Researcher: The target is a bAvd-like domain-containing protein from Chroococcales.

Target sequence: MLGNLIIKELYNLLDQLITAQYAKNKLSYLEPLNGRLQVMRYQTRLLFDFGLVSQKRYQYASQLINEIGRELGGWIKSQQGKKGQK

Starting minibinder: DDEDMDELIDEALKDFDIEKFSSPEEIREAVYRVLDEAQKKYGWLFAYFLGLEIILKIIKKAK

Modelled complex:
């Protein structure tokens, strides 16, 4: 049950991320990804709270999600700069 | 074991080269195949962590 939800969200995020890479208007795909990433963060916390992952695995997943968020934020800012230029 | 999972993730990513793909359809198909195979072989939790690593690889390349 929880595993199905988590995997579905993972695939949705990947799908939109890949689409954004090739899209002409990248911001429309990138900005909603912040919300999806927060859902994944919450789902990762549930894995820990339910005892499905160790504290070490939870912290590692959290670090990955934080890094993804930083890269996404940088990408969004880069696209906002291009919008202002063009 | 966490250490075994790390080794398996590293091995799965060793041959994953996003630079080889020229279209979103090719990237999507490759990613879905890797994740489906990982889920079948080692379970959804393994596929989840592998997927997080793949997301990071894609977003770093895309910037």

Modeller: The structures, and whether each mutation helps or harms binding, are computed rather than measured.

Researcher: If we change the binder's V to E at position 31 and Y to D at position 48, do we lose affinity?

Modeller: Yes, predicted affinity falls. Binder Y48 lies against target I6, M40 and L47 and hydrogen-bonds to T44 and the M40 backbone; aspartate reaches only I6. Binder E31 still meets target L14. Both mutations put charge beside hydrophobic side chains, so either could be responsible. The start remains the working design.

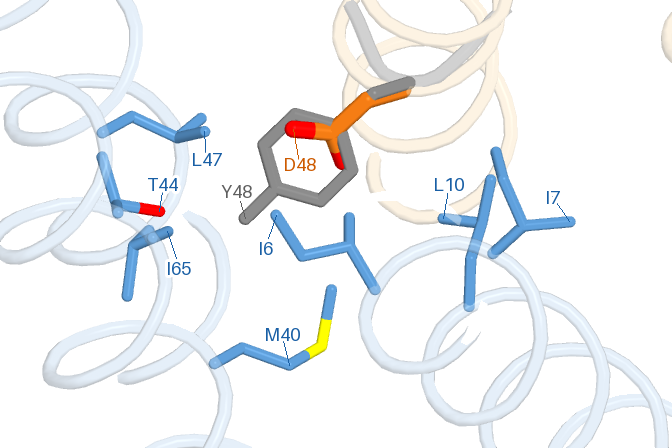
Y to D at position 48 near target I6, M40, T44 and L47, with the old side chain gray, the new one orange and target residues blue. Here and below, any dashes link polar atoms that lie close in one sampled model; the description keeps to bonds found in a majority of the models.

Researcher: Does Y to Q at position 48, with I to A at position 59, raise, lower or preserve binding?

Modeller: It is predicted to preserve it. Glutamine retains only target I6, while alanine stays by target E71 but gives up L17, L72 and W75. The contacts don't explain why these losses are tolerated. Neither mutation is kept.

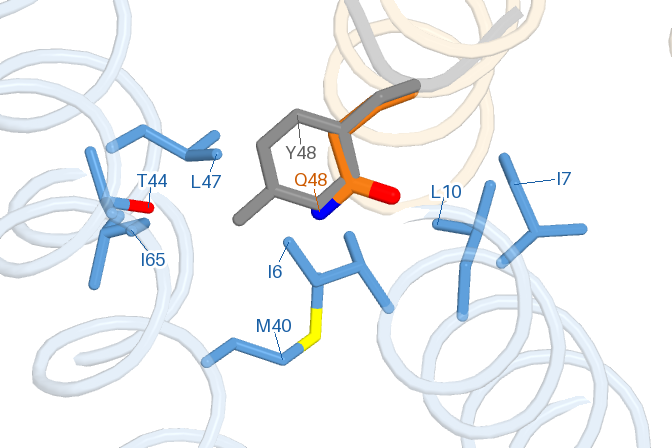
Y to Q at position 48, near target I6, M40 and L47.

Researcher: Do P to A at position 24 and L to Y at position 56 make it bind better?

Modeller: Yes, predicted binding goes up. Alanine touches target Y22 as proline does. The larger tyrosine keeps target E67 and I68 and adds L64, though binder L52 shifts from target A61 and L64 to M40. Neither mutation can take sole credit, and both enter the working design.

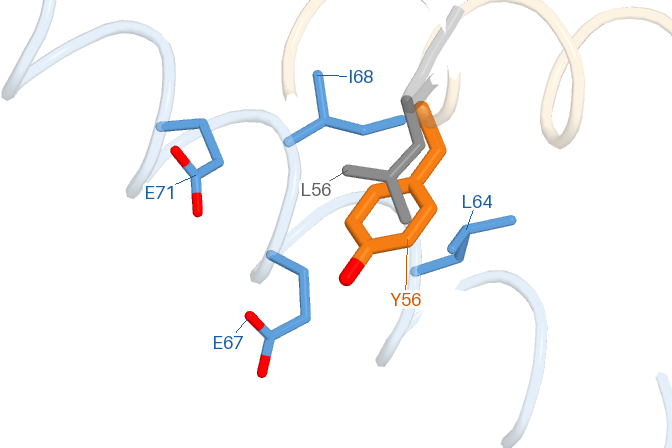
L to Y at position 56, beside target L64, E67 and I68.

Researcher: Do F to M at position 21 and Y back to L at position 56 leave affinity intact?

Modeller: Yes, modelled affinity is intact. Either residue at 21 only grazes target Y22, and leucine gives up target L64. That suggests the ring at 56 is not essential. The working design is unchanged.

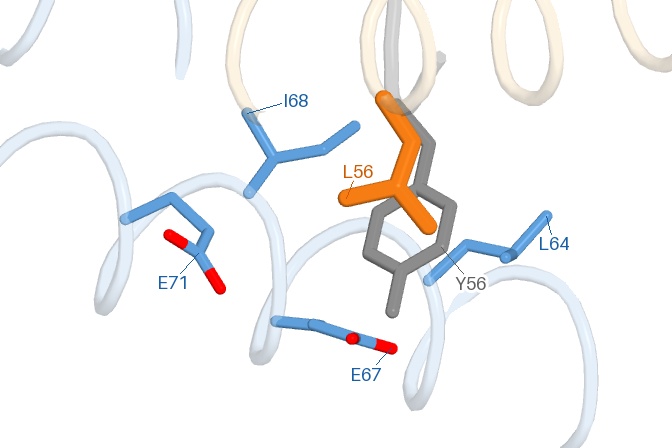
Y to L at position 56, beside target L64, E67 and I68.

Researcher: How would you classify the candidate with D to N at position 2, I to M at position 18 and S to F at position 23?

Modeller: Affinity-reducing, by prediction, so it is dropped. Asparagine keeps the hydrogen bonds to target S54 and R57 and adds contact with K56. Binder M18 and F23 merely skim target Q21 and Y22. Removing a negative charge near basic residues, or exposing hydrophobic groups on a loop, might hurt, but the contacts show no clear cause.

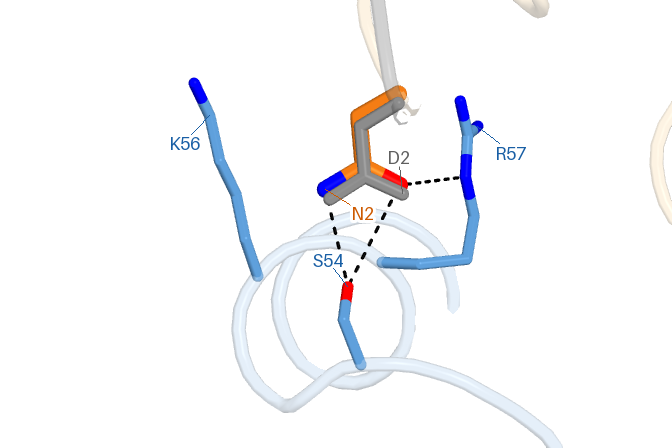
D to N at position 2, with target S54, K56 and R57.

Researcher: Suppose we introduce Y to Q at position 32 and Y to F at position 56. What happens to binding?

Modeller: Little change is expected. Glutamine loses the hydrogen bond to target D15 and most contact with Y11. Phenylalanine leaves target E67 but still covers L64 and I68, so neither tyrosine hydroxyl seems necessary. Neither mutation is adopted.

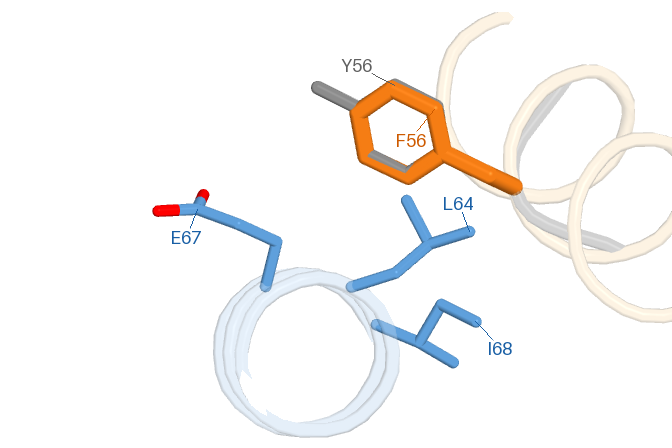
Y to F at position 56, beside target L64, E67 and I68.

Researcher: If we make E to D at position 3, V to W at position 31 and I to N at position 59, do we lose affinity?

Modeller: Yes, computed affinity falls, and all are discarded. Aspartate gains a salt bridge to target K56. Tryptophan spreads beyond target L14 to Y11, D15 and I18, while binder Y32 loses its hydrogen bond, possibly through crowding. Asparagine trades contacts including target L17, L72 and W75 for a hydrogen bond to the I68 backbone. Since alanine at 59 is tolerated in an earlier candidate, polarity there or bulk at 31 is a likelier cause than lost packing alone.

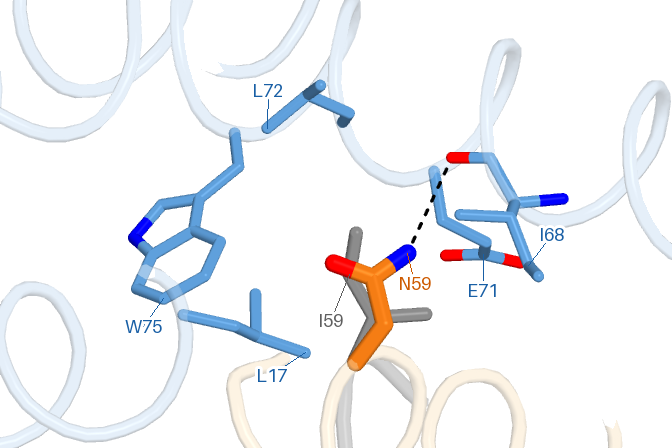
I to N at position 59, among target L17, I68, L72 and W75.

Researcher: Does I to M at position 9, with A to S at position 47, raise, lower or preserve binding?

Modeller: It preserves predicted binding. Before and after, position 9 only brushes target R57, and position 47 target I7 and L10, so probably little is at stake. Neither is kept.

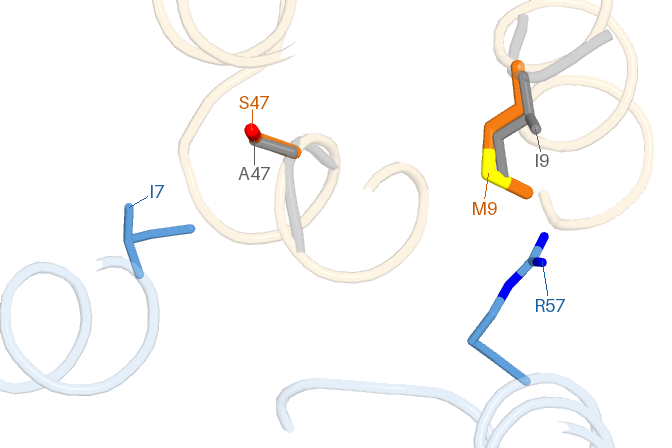
A to S at position 47 and I to M at position 9, with target I7 and R57.

Researcher: Do F to L at position 21 and K to Q at position 63 improve binding?

Modeller: Yes, modelled binding goes up, and both join the working design. Leucine, like phenylalanine, hardly reaches target Y22. Glutamine grazes target W75, where lysine has no steady partner. Elsewhere, binder D2 gains a salt bridge to target R57, but the local contacts don't explain the improvement.

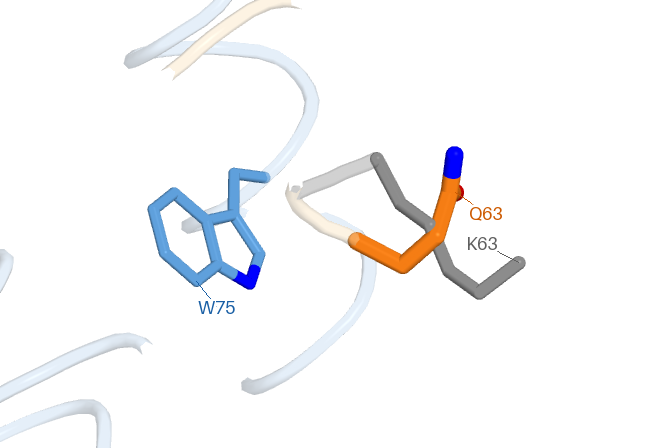
K to Q at position 63, near target W75.

Researcher: Do Y to F at position 48 and I to T at position 55 leave affinity intact?

Modeller: Yes, predicted affinity holds. Phenylalanine loses the hydroxyl's hydrogen bonds but still rests against target I6, M40 and L47. The smaller threonine keeps target L13 and I68 while releasing L14 and M40. The working design stays as it is.

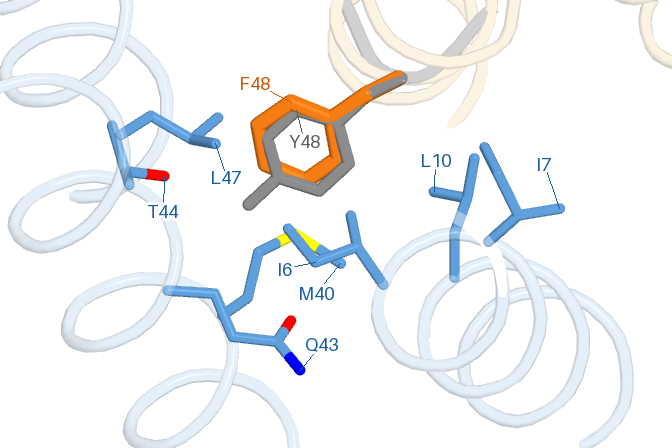
Y to F at position 48, among target I6, M40, T44 and L47.

Researcher: How would you classify D to N at position 6, Y to F at position 48 and L to I at position 52 together?

Modeller: Neutral, as modelled. At position 6, a hydrogen bond replaces the salt bridge to target R57. Phenylalanine touches target M40 and T44 without hydrogen-bonding, and isoleucine adds target L64 to M40 and I65. This candidate is set aside.

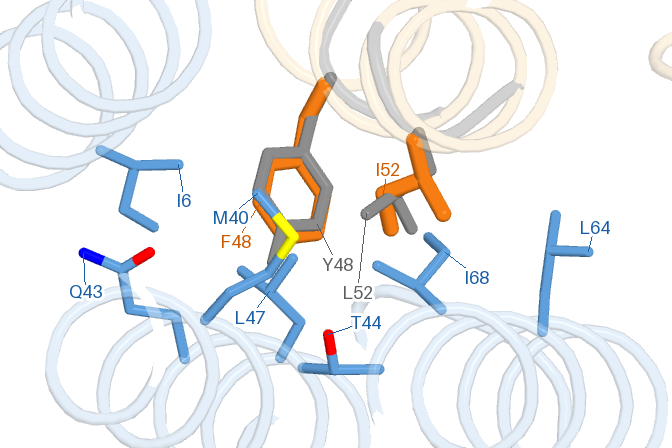
Y to F at position 48 and L to I at position 52, with target M40, T44 and L64.

Researcher: Suppose we make only D to N at position 6 and Y to F at position 48. What happens?

Modeller: Again little change is predicted, and neither is kept. Asparagine hydrogen-bonds to target R57, and the ring retains target I6, M40 and L47. Comparison with the previous candidate suggests that leucine and isoleucine at 52 are about equivalent here.

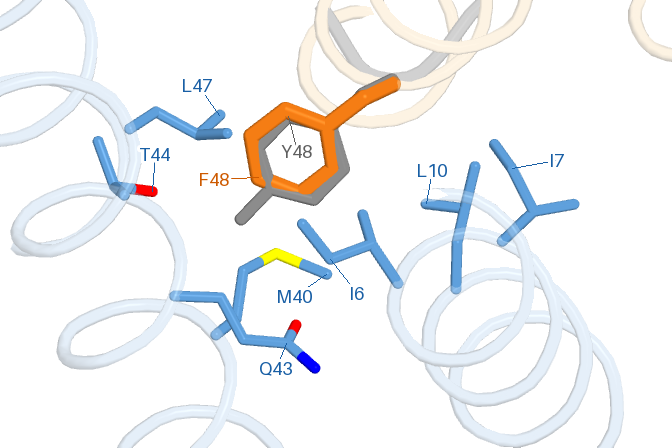
Y to F at position 48, near target I6, M40 and L47.

Researcher: If we make Y to F at position 32, Y to V at position 48 and F to M at position 49, do we lose affinity?

Modeller: No, predicted affinity is kept. Binder F32 loses its hydrogen bond but lies along target Y11, L14 and D15. Valine reaches only target I6 and I7, while methionine keeps target R57 and A61 without V53. Smaller nonpolar residues seem acceptable at 48 and 49, though nothing carries forward.

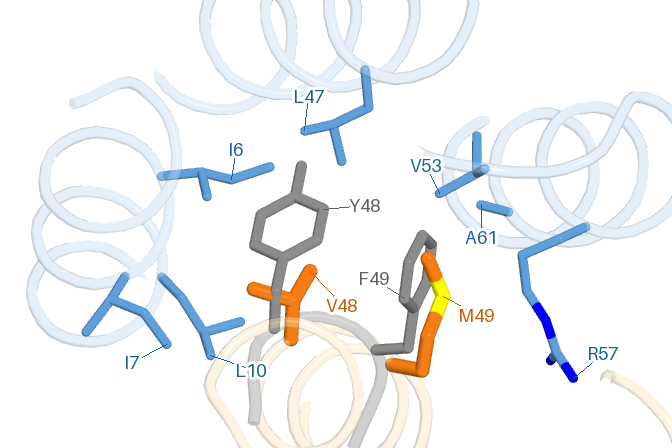
Y to V at position 48 and F to M at position 49, with target I6, I7, R57 and A61.

Researcher: Does F to D at position 49, with I to L at position 59, raise, lower or preserve binding?

Modeller: It lowers predicted binding, so both are dropped. Leucine keeps all of isoleucine's partners, which casts suspicion on aspartate. That residue leaves target V53 and A61, touches Y60 and forms a salt bridge with R57, while binder D2 loses its bonds to target S54 and R57. The new charge may compete for the arginine while sacrificing hydrophobic cover.

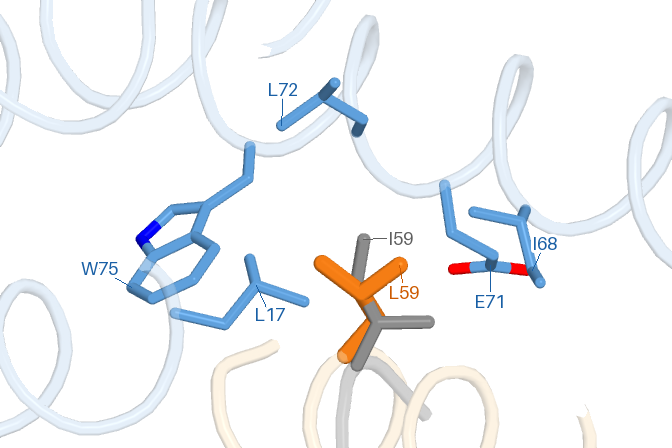
I to L at position 59, among target L17, I68, L72 and W75.

Researcher: Do L to Y at position 35 and F to M at position 49 make it bind better?

Modeller: No, it is predicted to bind far worse, and neither is kept. Tyrosine extends beyond target Y11 to I7 and L10, while binder R28, D36 and Q39 lose interactions with target D15, Y11 and I7, respectively. Methionine retains only target A61. Because M49 is tolerated in another candidate, the bulkier Y35 may be disturbing how the binder's second helix sits, although the combination could matter.

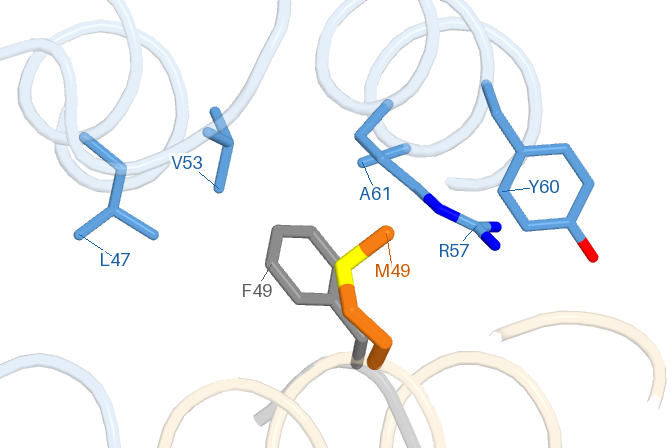
F to M at position 49, near target V53, R57 and A61.

Researcher: Do I to T at position 27, Y to F at position 48 and L to I at position 52 leave affinity unchanged?

Modeller: No, predicted affinity actually increases, and all enter the working design. Threonine keeps target I18 and hydrogen-bonds to target Y22, which also gains a bond to the backbone of binder L21. Phenylalanine keeps the ring's hydrophobic partners, and I52 adds target L64. Those two mutations are neutral alongside N6, which points to threonine without isolating it.

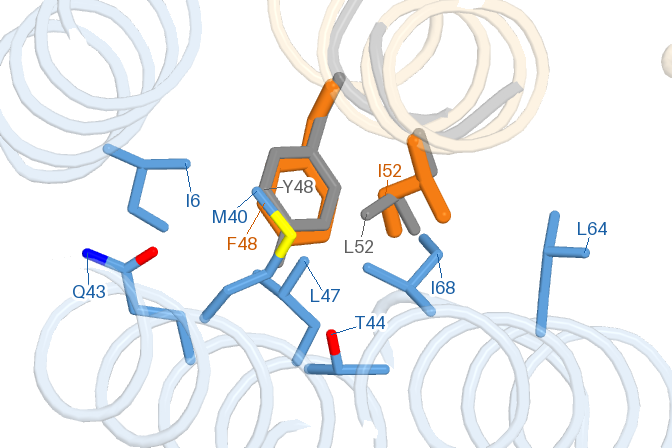
Y to F at position 48 and L to I at position 52, with target I6, M40, L47 and L64.

Researcher: How would you classify L to K at position 45 with I to T at position 55?

Modeller: Neutral, by prediction. Lysine exchanges hydrophobic contact with target L47, L52 and V53 for a hydrogen bond to the target's L52 backbone. Threonine retains only target I68. The contacts don't explain why so much lost packing costs so little. Neither is adopted.

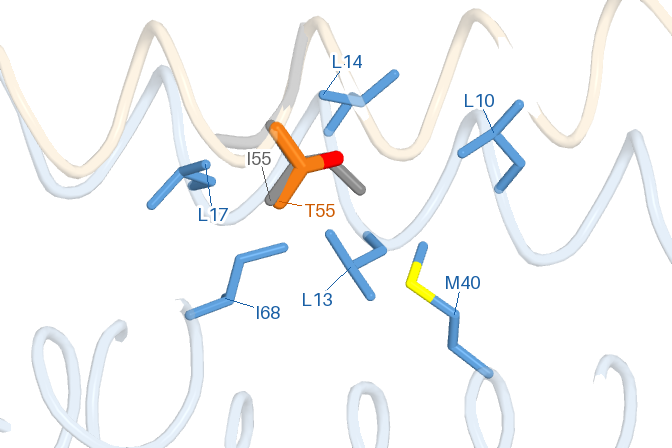
I to T at position 55, among target L13, L14, L17, M40 and I68.

Researcher: Suppose we introduce S to N at position 22 and L to K at position 45. What happens?

Modeller: Little change is expected, and neither is kept. Position 22 remains at the fringe of target Y22. Lysine again bonds to the backbone of target L52 and also leans on that residue, so its long carbon chain may partly substitute for leucine.

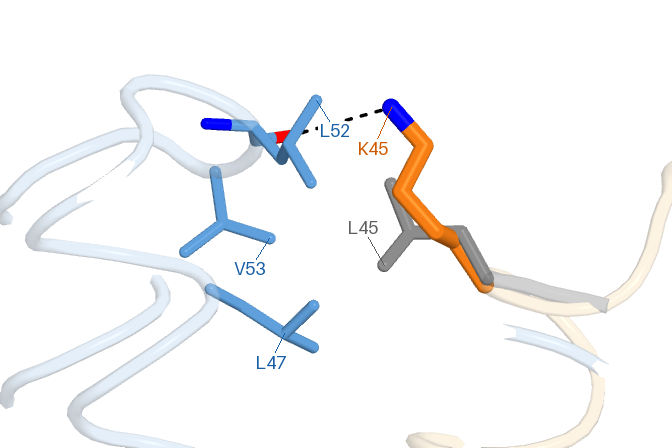
L to K at position 45, beside target L47, L52 and V53.

Researcher: Which design is best overall?

Modeller: The working design carrying L21, A24, T27, F48, I52, Y56 and Q63. It is predicted to bind far better than the start, with a confidently modelled interface.

Final sequence: DDEDMDELIDEALKDFDIEKLSSAEETREAVYRVLDEAQKKYGWLFAFFLGIEIIYKIIKKAQ

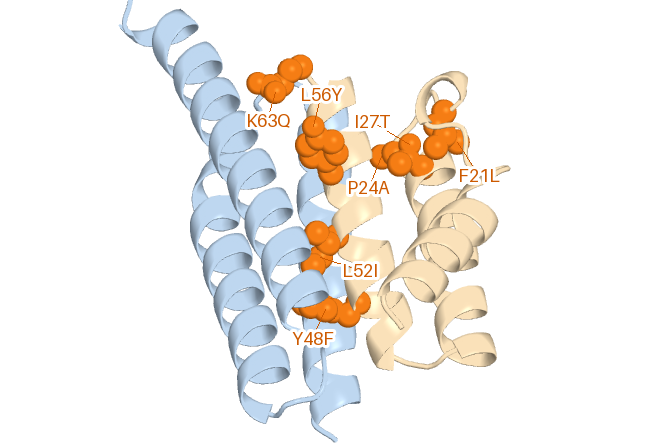
The final complex, with the target pale blue, the binder pale orange and side chains that differ from the start as orange spheres.

Researcher: What does this target want from a binder?

Modeller: The predictions favor a hydrophobic helical face bordered by polar contacts. On the binder's third helix, W44, L45, F48 and F49 cover the target around I6, M40, L47 and V53, while I52, I55, Y56 and I59 continue across L64, I68 and W75. On the second helix, modestly sized nonpolar residues at 31 and 35 suit target L14 and Y11.

Around that face, the favored design offers acidic D2 and D6 to target R57, basic R28 and K60 to target D15 and E71, and a small hydrogen-bonding T27 to target Y22. Positions 32, 45, 48, 55 and 56 allow some variety, and the tyrosine hydroxyls appear dispensable.

The predictions argue against acidic residues at 31, 48 and 49, large aromatics at 31 and 35, and asparagine at 59, and possibly against neutralizing D2 or adding hydrophobic bulk at loop position 23. Each warning is an inference from mutations made together. Extra contacts alone do not ensure better predicted binding, so check that a new side chain leaves its neighbors' interactions in place.